The binder covers a patch of bacterial glutathione S-transferase made of a short, exposed strand and the loops around it. The strand offers backbone groups for hydrogen bonding, while leucine, proline, tryptophan and tyrosine side chains form a largely nonpolar surface with acidic residues along one edge. All structures here are computed, and each change in binding reflects how a structure prediction model scores that variant's interface, with nothing measured.

Target: MLLRIASRDEWARDREAGAIPLDPDGFVHCSDPGTVHLPANRVFPGRHDLVLLVIDPEGLPVLWEPGDGDETGPWFPHVYGPVPADAVVAVQEFTPDTDGVFRPPPVL

Starting antibody Fv: VH: QVQLVQSGAEVKKPGASVKVSCKAFGYTFTSDGIHWVRQAPGQGLEWVGWIFPKFGTTKYAQKFQGRVTMTRDTSISTAYMELSRLRSDDTAVYYCARGRNSSRYNYGLVWGQGTMVTVSS VL: DIQMTQSPSSVSASVGDRVTIACRASQDIRDSVNWYQQRPGKAPQLLIYAADTLESGVPSRFSGSGSGTDFTLTINSLQPEDFATYYCQQDARLLTTFGGGTKLEIK

Co-folded model of the target and the binder:
């Protein structure tokens, strides 16, 4: 499974539109459960309006690539196409701990 | 068993366009991406771009941005590459190649037979 | 872009020789390297993927090794049909790149 970080408002719009569109850099950024907190802390520090979109990757053009600007870090799943809304099989709340830091989600 | 069959050789004048086809056999056409790679006479392999047939999503090498268009027709399992404003240094064999991917593995490329495109003044 | 530097550009060898071809990536790409054989007038054919996994139907005299930035293709006991040009390729990025090629000539 893949995880996509989104705001509730962003997901509401994408669900209504029928798909998660590509990000400006040309693919949909996703993570696995063990690494999703890394982009959460880097890109969305302290946000409380986020959800994790749980995505079934079957039939999607997924490529595992080095992360943005960190060639020595973990590799991340990049989806080189829109993610159909019906590929989202679950939506979970994703909030930082009391110290403001996102940590790996407990169970998926 | 997987096979990519390309359209025949083309001779073009500078400034023209060429459209090369690539028909896929032996796998589900919409499940894997198609790369386009060219090879000028006596030269190495140069990536042109990629299309994912399910969605029609494309990526092009910067060198070809604005001159190349990749499309597909899923009803006949065929990918296309069109290159416009041809010049003599576009003379090459153009290959389509299928990239077989699982969720965590890349299995390399399976190539079509190639299409010679000759651009002569 | 990830550059792939392949060496040597050509090699002459005799039937039965052991030949080694090297490929270096400009950054760590783990095992995301494939090797291809191209006979004159033919399309490239996959020999090895994921650095060291032999494609089905490829003779066992071909082997690959390496991880990170340094990769090798080895042909043990060269055969007449192995006269060809060999290419490495990185597929760590969608924008895939190829080494410059190694032309293997029979003495």
């Amino acid at each position: 499974m893949l995880l996509r970080i989104a705001s509730r408002d962003e997901w509401a719009r994408d669900r209504e539109a029928g798909a998660i569109p590509l990000d400006p850099d040309g693919f949909v950024h996703c993570s696995d459960p063990g690494t999703v907190h890394l982009p959460a802390n880097r890109v969305f520090p302290g946000r409380h309006d986020l959800v994790l979109l749980v995505i079934d990757p079957e039939g999607l053009p997924v490529l595992w690539e080095p992360g943005d600007g960190d060639e020595t870090g973990p590799w991340f799943p990049h989806v080189y196409g829109p993610v159909p809304a019906d590929a989202v099989v679950a939506v979970q709340e994703f909030t930082p701990d009391t110290d403001g830091v996102f940590r790996p989600p407990p169970v998926l | 068993q997987v096979q990519l069959v390309q359209s025949g050789a083309e001779v073009k004048k500078p400034g023209a366009s060429v459209k090369v086809s690539c028909k896929a056999f032996g796998y589900t056409f919409t499940s894997d991406g198609i790369h386009w790679v060219r090879q000028a006479p006596g030269q190495g392999l140069e990536w042109v771009g990629w299309i994912f047939p399910k969605f029609g999503t494309t990526k092009y090498a910067q060198k070809f941005q604005g001159r190349v268009t990749m499309t597909r027709d899923t009803s006949i399992s065929t990918a296309y590459m069109e290159l416009s404003r041809l010049r003599s240094d576009d003379t090459a064999v153009y290959y389509c190649a299928r990239g077989r991917n699982s969720s965590r593995y890349n299995y390399g490329l399976v190539w079509g037979q190639g299409t010679m495109v000759t651009v002569s003044s | 872009d990830i550059q792939m530097t392949q060496s040597p550009s050509s090699v002459s060898a005799s039937v039965g020789d052991r030949v080694t071809i090297a490929c270096r990536a400009s950054q760590d790409i783990r095992d995301s390297v494939n090797w291809y054989q191209q006979r004159p007038g033919k399309a490239p054919q996959l020999l090895i993927y994921a650095a060291d996994t032999l494609e089905s139907g490829v003779p066992s005299r071909f082997s690959g090794s390496g991880s990170g930035t340094d990769f090798t293709l080895t042909i043990n006991s060269l055969q007449p049909e192995d006269f060809a040009t060999y290419y490495c390729q990185q597929d760590a990025r969608l924008l895939t790149t190829f080494g410059g090629g190694t032309k293997l000539e029979i003495k």

Numbering runs sequentially along each chain and follows no antibody scheme. Binder residues carry VH or VL, and residues without a prefix belong to the target. Each variant is built on the incumbent, the best design so far.

The first variant combines VH F52R in CDR-H2 with VL R30V in CDR-L1. In the starting design, the phenylalanine rests on P61 and the arginine lies against W75. Predicted affinity falls sharply. The model cannot place the variant reliably, so there are no new contacts to read. A charge may suit the proline poorly, and valine may be too short to reach the tryptophan, but the two effects cannot be separated.

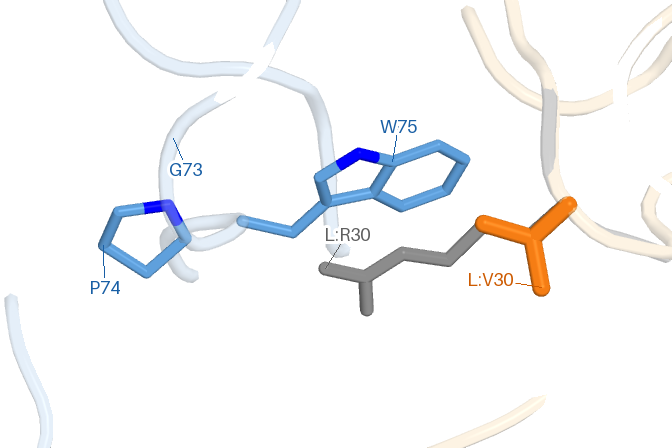
VL R30V near G73, P74 and W75, overlaid on the earlier design's pose, with the old side chain gray, the new one orange and target residues blue. Only one of the repeated predictions is pictured each time, with dashes for its possible hydrogen bonds; the text counts only contacts that most of the models share.

VH N101I changes a CDR-H3 asparagine that only grazes L63 on the strand. This variant is predicted to bind more tightly and becomes the incumbent. The isoleucine sits against both P61 and L63, and a branched hydrocarbon probably matches these nonpolar neighbours better than an amide does. Elsewhere, VH K54 gains a hydrogen bond to the G59 backbone, while VH K59 loses contact with Y80.

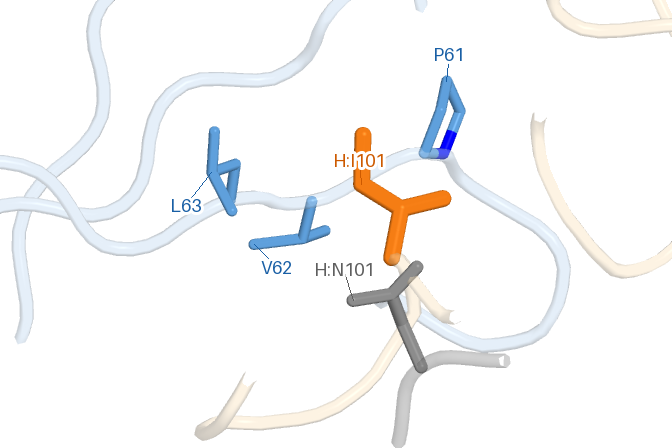
VH N101I beside P61, V62 and L63.

In CDR-L3, VL A92L enlarges an alanine that touches W75. The swap is expected to hurt badly. The leucine still meets W75 and also reaches P66, and VH T57 picks up contact with Y80, so the contacts do not explain the loss. One possibility is that the space beside W75 takes a methyl group comfortably and anything larger only with strain.

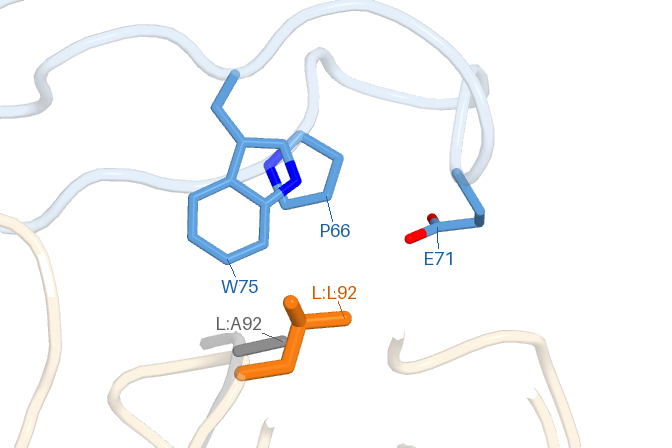
VL A92L with P66, E71 and W75.

VH W50R and VH R104V come together, replacing a tryptophan that leans on Y80 and an arginine that lies along W64. By the score, the pair is far inferior to the incumbent. No dependable binding geometry emerges. Either swap could remove useful surface from a target aromatic ring, and the first also puts a charge in a nonpolar spot.

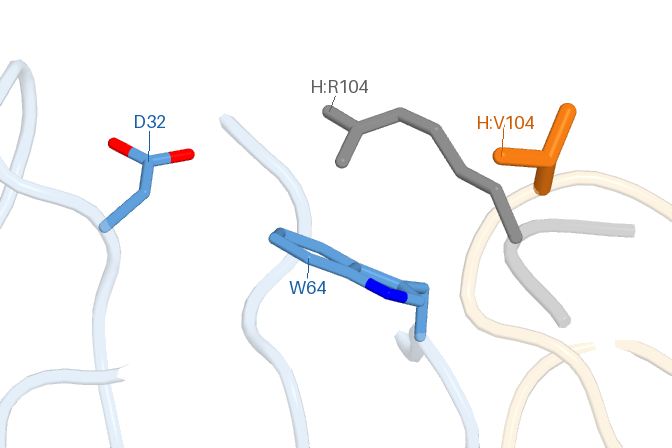
VH R104V near the target's D32 and W64, overlaid on the earlier design's pose.

VH W50L changes that tryptophan next to Y80 on its own. The variant is predicted to bind much more weakly, and again its position on the target is uncertain. Since leucine is nonpolar too, hydrophobicity alone seems insufficient. The broad indole ring may be needed to cover Y80 or to support the binder's neighbouring loops.

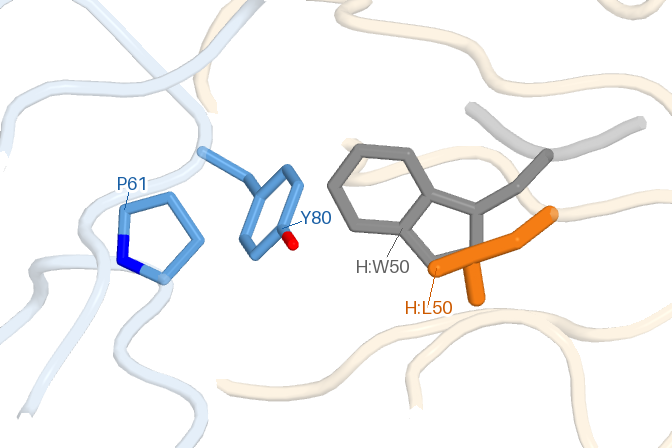
VH W50L next to P61 and Y80.

VL R30F puts an aromatic ring in place of the arginine that lies against W75. Predicted affinity falls. The phenylalanine makes only glancing contact with the tryptophan. A long, flexible arginine can probably settle along the indole in a way that a rigid ring cannot from this backbone position.

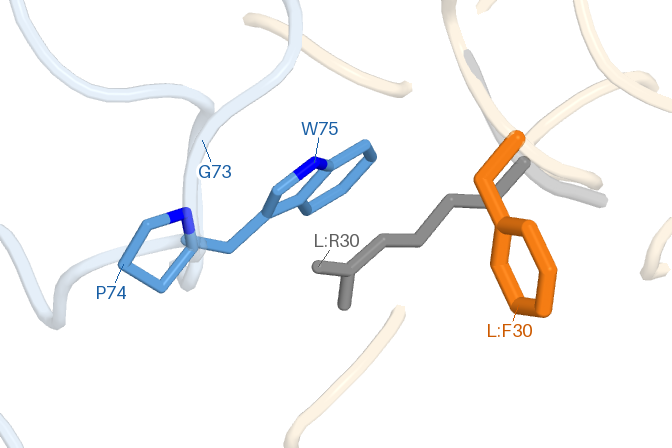
VL R30F alongside G73, P74 and W75.

The next variant pairs VH K54Y with VL L94W. The lysine donates a hydrogen bond to the G59 backbone, while the leucine sits against L63 and Y80 and bonds to E65 through its own backbone. Together the swaps are expected to hurt severely. The model finds no convincing placement. Tryptophan may be too bulky for the leucine's site, and tyrosine may not reproduce the lysine's bond, though neither swap is tested alone.

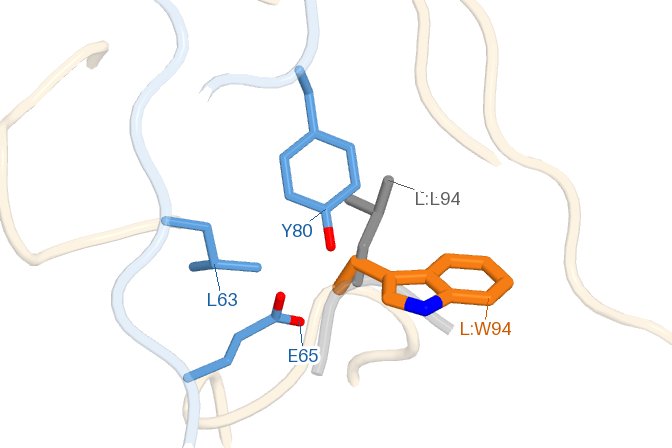
VL L94W among L63, E65 and Y80.

VH F52L and VL R30E replace the phenylalanine on P61 and the arginine on W75. This combination is predicted to bind far more weakly. The leucine keeps contact with P61, but the glutamate hardly reaches W75. VH F55 trades L60 for G81, VH T57 leaves G81, and VH R104 leaves W64. These scattered changes suggest a loosened fit, for which either swap could be responsible.

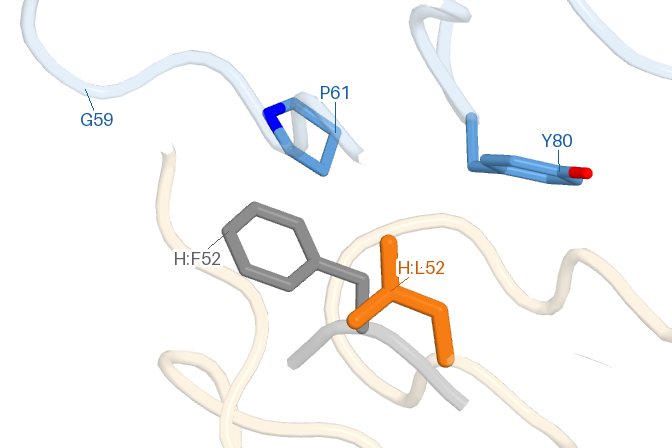
VH F52L with G59, P61 and Y80.

VH I101L and VL A92V are both conservative swaps, one at the isoleucine touching P61 and L63, the other at the alanine touching W75. Predicted affinity drops steeply. The leucine retains P61 but loses L63, and the valine meets P66 as well as W75. Losing L63 may matter, but the result also echoes VL A92L, where a larger side chain reached P66 and the design fared much worse.

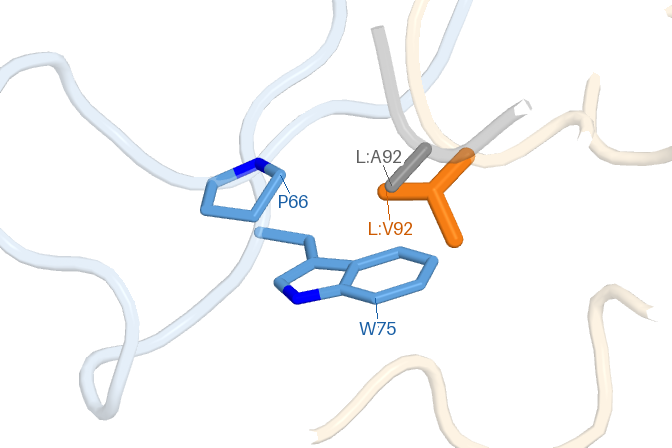
VL A92V beside P66 and W75.

VL R93V removes an arginine that, in the incumbent, rests on P66, hydrogen-bonds to its backbone and forms a salt bridge with D68. The score is essentially unchanged, and the swap is not kept. The valine contacts E65 instead. The arginine's polar bonds may be worth little on balance, as is common where water competes for the same groups.

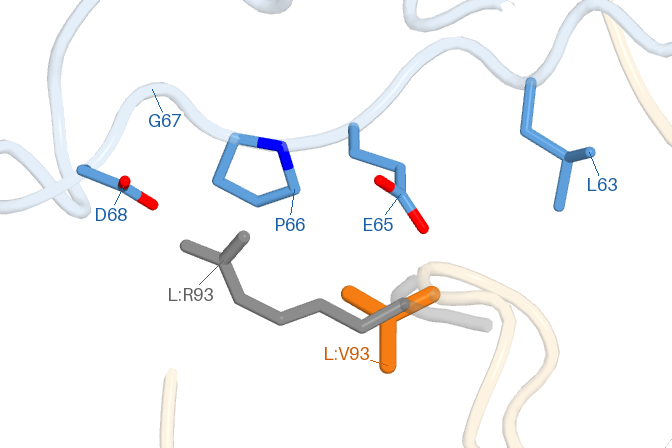
VL R93V near L63, E65, P66, G67 and D68.

VL Q27T shortens a CDR-L1 glutamine that touches E71. Predicted affinity holds about level, so the incumbent stays. The threonine keeps that contact and adds a hydrogen bond to E71. Salt bridges also appear from VH R104 to the target's D32 and from VL R93 to E71. Extra pairing with these acidic residues seems to bring little, perhaps because shedding water offsets the gain.

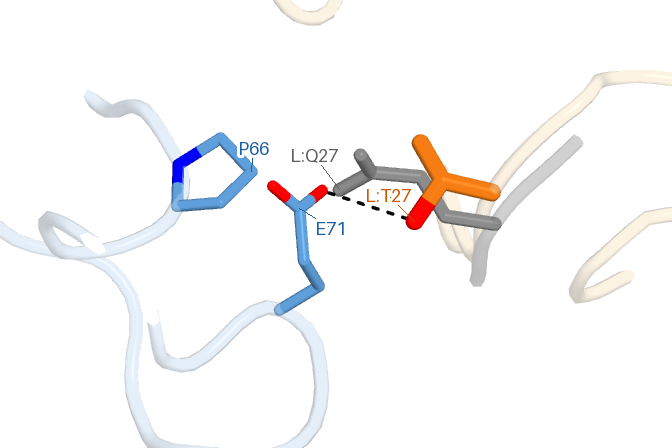
VL Q27T with P66 and E71.

VL D91G and VL L94I both alter CDR-L3. The aspartate has no consistent contact with the target, while the leucine touches L63 and Y80 and makes a backbone hydrogen bond to E65. The pair is superior by the score, and both swaps enter the incumbent. The isoleucine preserves the leucine's contacts, and the glycine just brushes L63. VH T57 now lies against Y80 and bonds to its backbone, and VH K59 returns to Y80, although VH I101 loses P61. Removing a charge near L63 may help, as may the different branching of isoleucine, but neither can be credited alone.

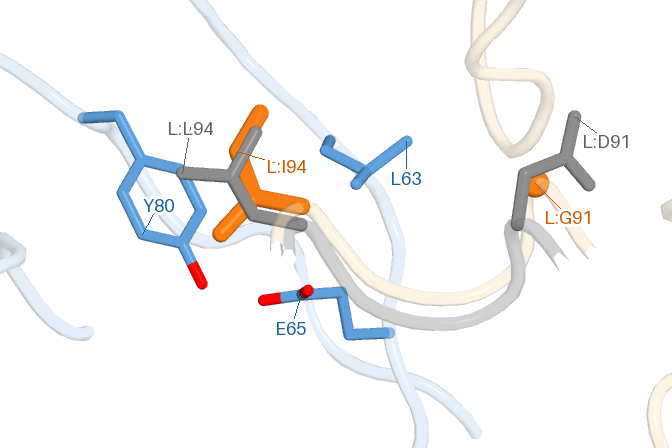
VL L94I and VL D91G around L63, E65 and Y80.

VL S32Y places a large ring where a CDR-L1 serine skims W75. The variant is predicted to bind much more weakly. The tyrosine does settle against W75, but VH R104 loses that residue, VH N106 loses L63, and the backbone hydrogen bond between VH S103 and W64 disappears. The ring probably wins its contact by crowding CDR-H3 away from the target.

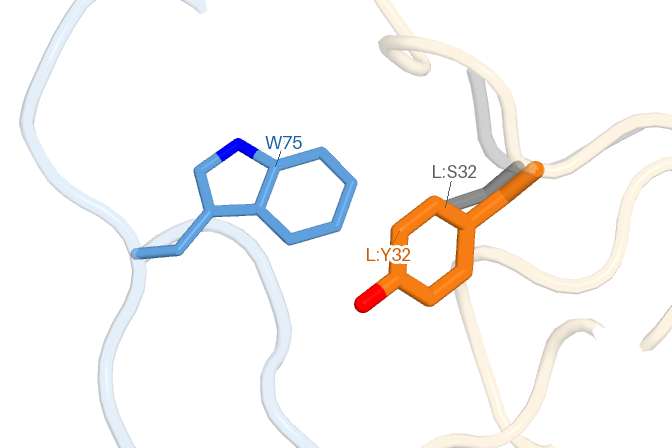
VL S32Y next to W75.

VH F55Y comes with VL R93Q. The phenylalanine covers L60, P61 and P82, and the arginine touches P66 and bonds to its backbone. A large fall in predicted affinity follows. The tyrosine keeps P61 and P82 but exchanges L60 for G81, while the glutamine only grazes E65 and P66. Also lost are the VH K54 bond to G59 and the contacts of VH T57 with G81 and VH R104 with W75. Because valine was tolerated at VL 93, suspicion leans toward the added hydroxyl at VH 55, though this variant does not isolate it.

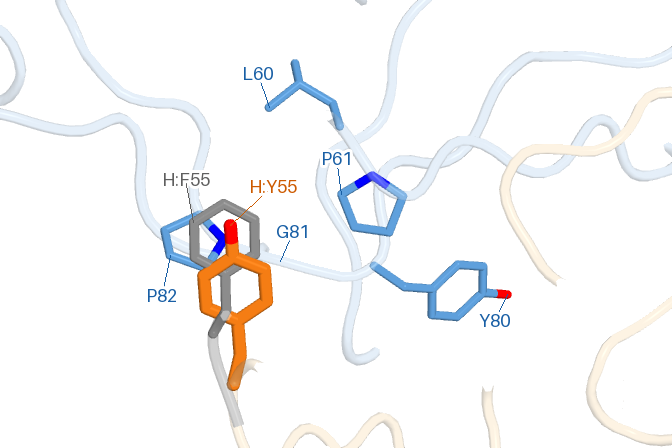
VH F55Y among L60, P61, Y80, G81 and P82.

VH T57I replaces a threonine that lies against Y80 and G81 and hydrogen-bonds to the Y80 backbone. This single swap is expected to hurt greatly. The model no longer settles on a binding mode. Isoleucine keeps the branched shape but is larger and has no hydroxyl, so the likely costs are a lost bond and crowding close to the target's main chain.

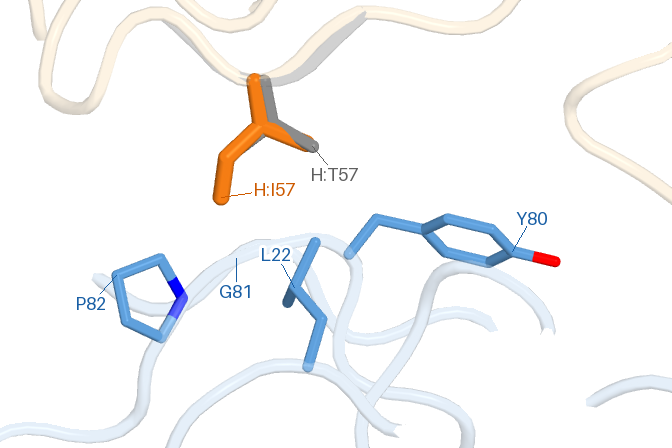
VH T57I near L22, Y80, G81 and P82, overlaid on the earlier design's pose.

VH F52L appears again, this time with VH S103N. The phenylalanine rests on P61, and the serine pairs backbone to backbone with W64. The variant scores as far inferior. The binder shifts on the target, with the leucine touching P61 and Y80 and the asparagine left in faint contact with V62 and W64. VH K54, VH F55 and VH T57 lose G59, L60 and G81, respectively. Every variant lacking VH F52 has fared much worse, which suggests that the ring matters, but each has carried a second swap.

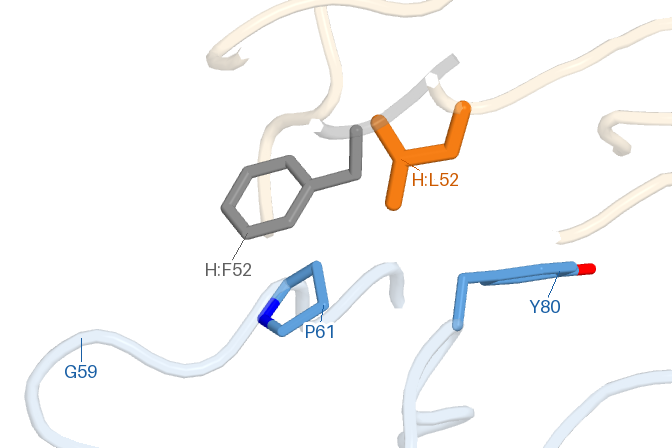
VH F52L shown against G59, P61 and Y80.

VH S103G and VH G108M both fall in CDR-H3. The serine makes the main-chain hydrogen bond with W64, and the glycine has no lasting contact with the target. Predicted affinity rises, and the pair is carried forward. The new VH G103 keeps the bond to W64, while VH M108 makes no regular target contact, so the contacts leave the gain unexplained. Glycine might let the loop meet the strand with less strain, or methionine might steady the loop from within the antibody.

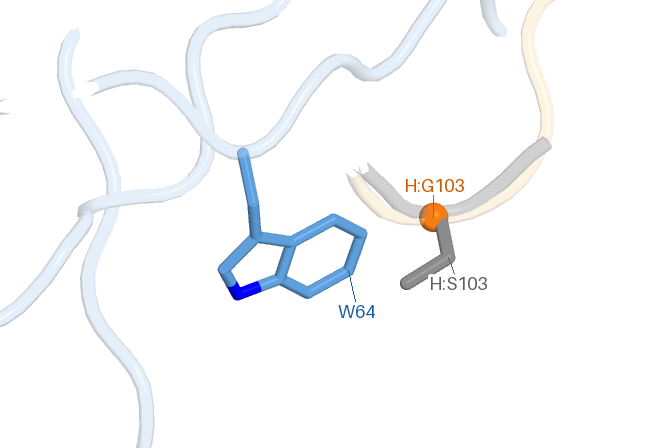
VH S103G beside W64.

VL R93H replaces the arginine that touches P66, bonds to its backbone and pairs with D68. The variant is predicted to bind about as tightly as the incumbent, which is retained. The histidine rests against E65, and VH K59 moves its hydrogen bond from the backbone of D25 to that of G26. As with valine, giving up the salt bridge appears to cost little.

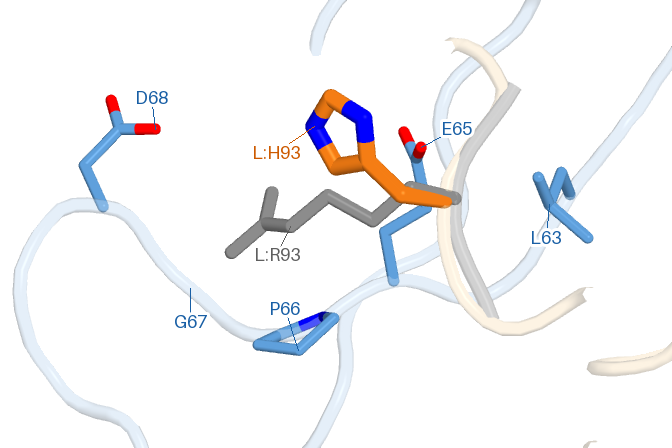
VL R93H with L63, E65, P66, G67 and D68.

The best design overall carries VH N101I, VH S103G, VH G108M, VL D91G and VL L94I. It is predicted to bind far more tightly than the starting design, and its interface is modelled with confidence.

Final design: VH: QVQLVQSGAEVKKPGASVKVSCKAFGYTFTSDGIHWVRQAPGQGLEWVGWIFPKFGTTKYAQKFQGRVTMTRDTSISTAYMELSRLRSDDTAVYYCARGRISGRYNYMLVWGQGTMVTVSS VL: DIQMTQSPSSVSASVGDRVTIACRASQDIRDSVNWYQQRPGKAPQLLIYAADTLESGVPSRFSGSGSGTDFTLTINSLQPEDFATYYCQQGARILTTFGGGTKLEIK

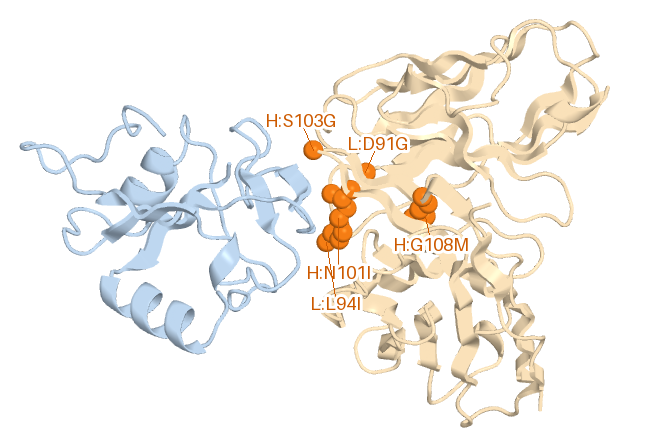
The whole final complex, with the target pale blue, the binder pale orange and the side chains that differ from the start as orange spheres.

Against this target, the predictions favor closely fitted nonpolar cover over P61, L63 and Y80, together with hydrogen bonds involving the main chain. In CDR-H2, single swaps give the clearest support for tryptophan at VH 50 and a small, hydroxyl-bearing threonine at VH 57. Paired swaps also suggest keeping phenylalanine at VH 52 and VH 55 around P61, and lysine at VH 54 within reach of the G59 backbone. In CDR-H3, the favored arrangement has isoleucine at VH 101 against L63 and a small residue at VH 103 whose backbone pairs with W64, best seen with glycine there and methionine at VH 108.

On the light chain, the predictions favor arginine at VL 30 and alanine at VL 92 against W75, with an aliphatic residue at VL 94 beside Y80. The best combination tried has isoleucine there and glycine at VL 91. VL 27 and VL 93, which face the acidic edge, tolerate the single swaps tried, and additional polar contacts there bring no predicted gain. The main things to avoid are extra bulk near W75 at VL 32 or VL 92, a larger nonpolar residue at VH 57, and smaller or charged replacements for the CDR-H2 aromatics. A new contact appears worthwhile only when the surrounding loops can keep their fit.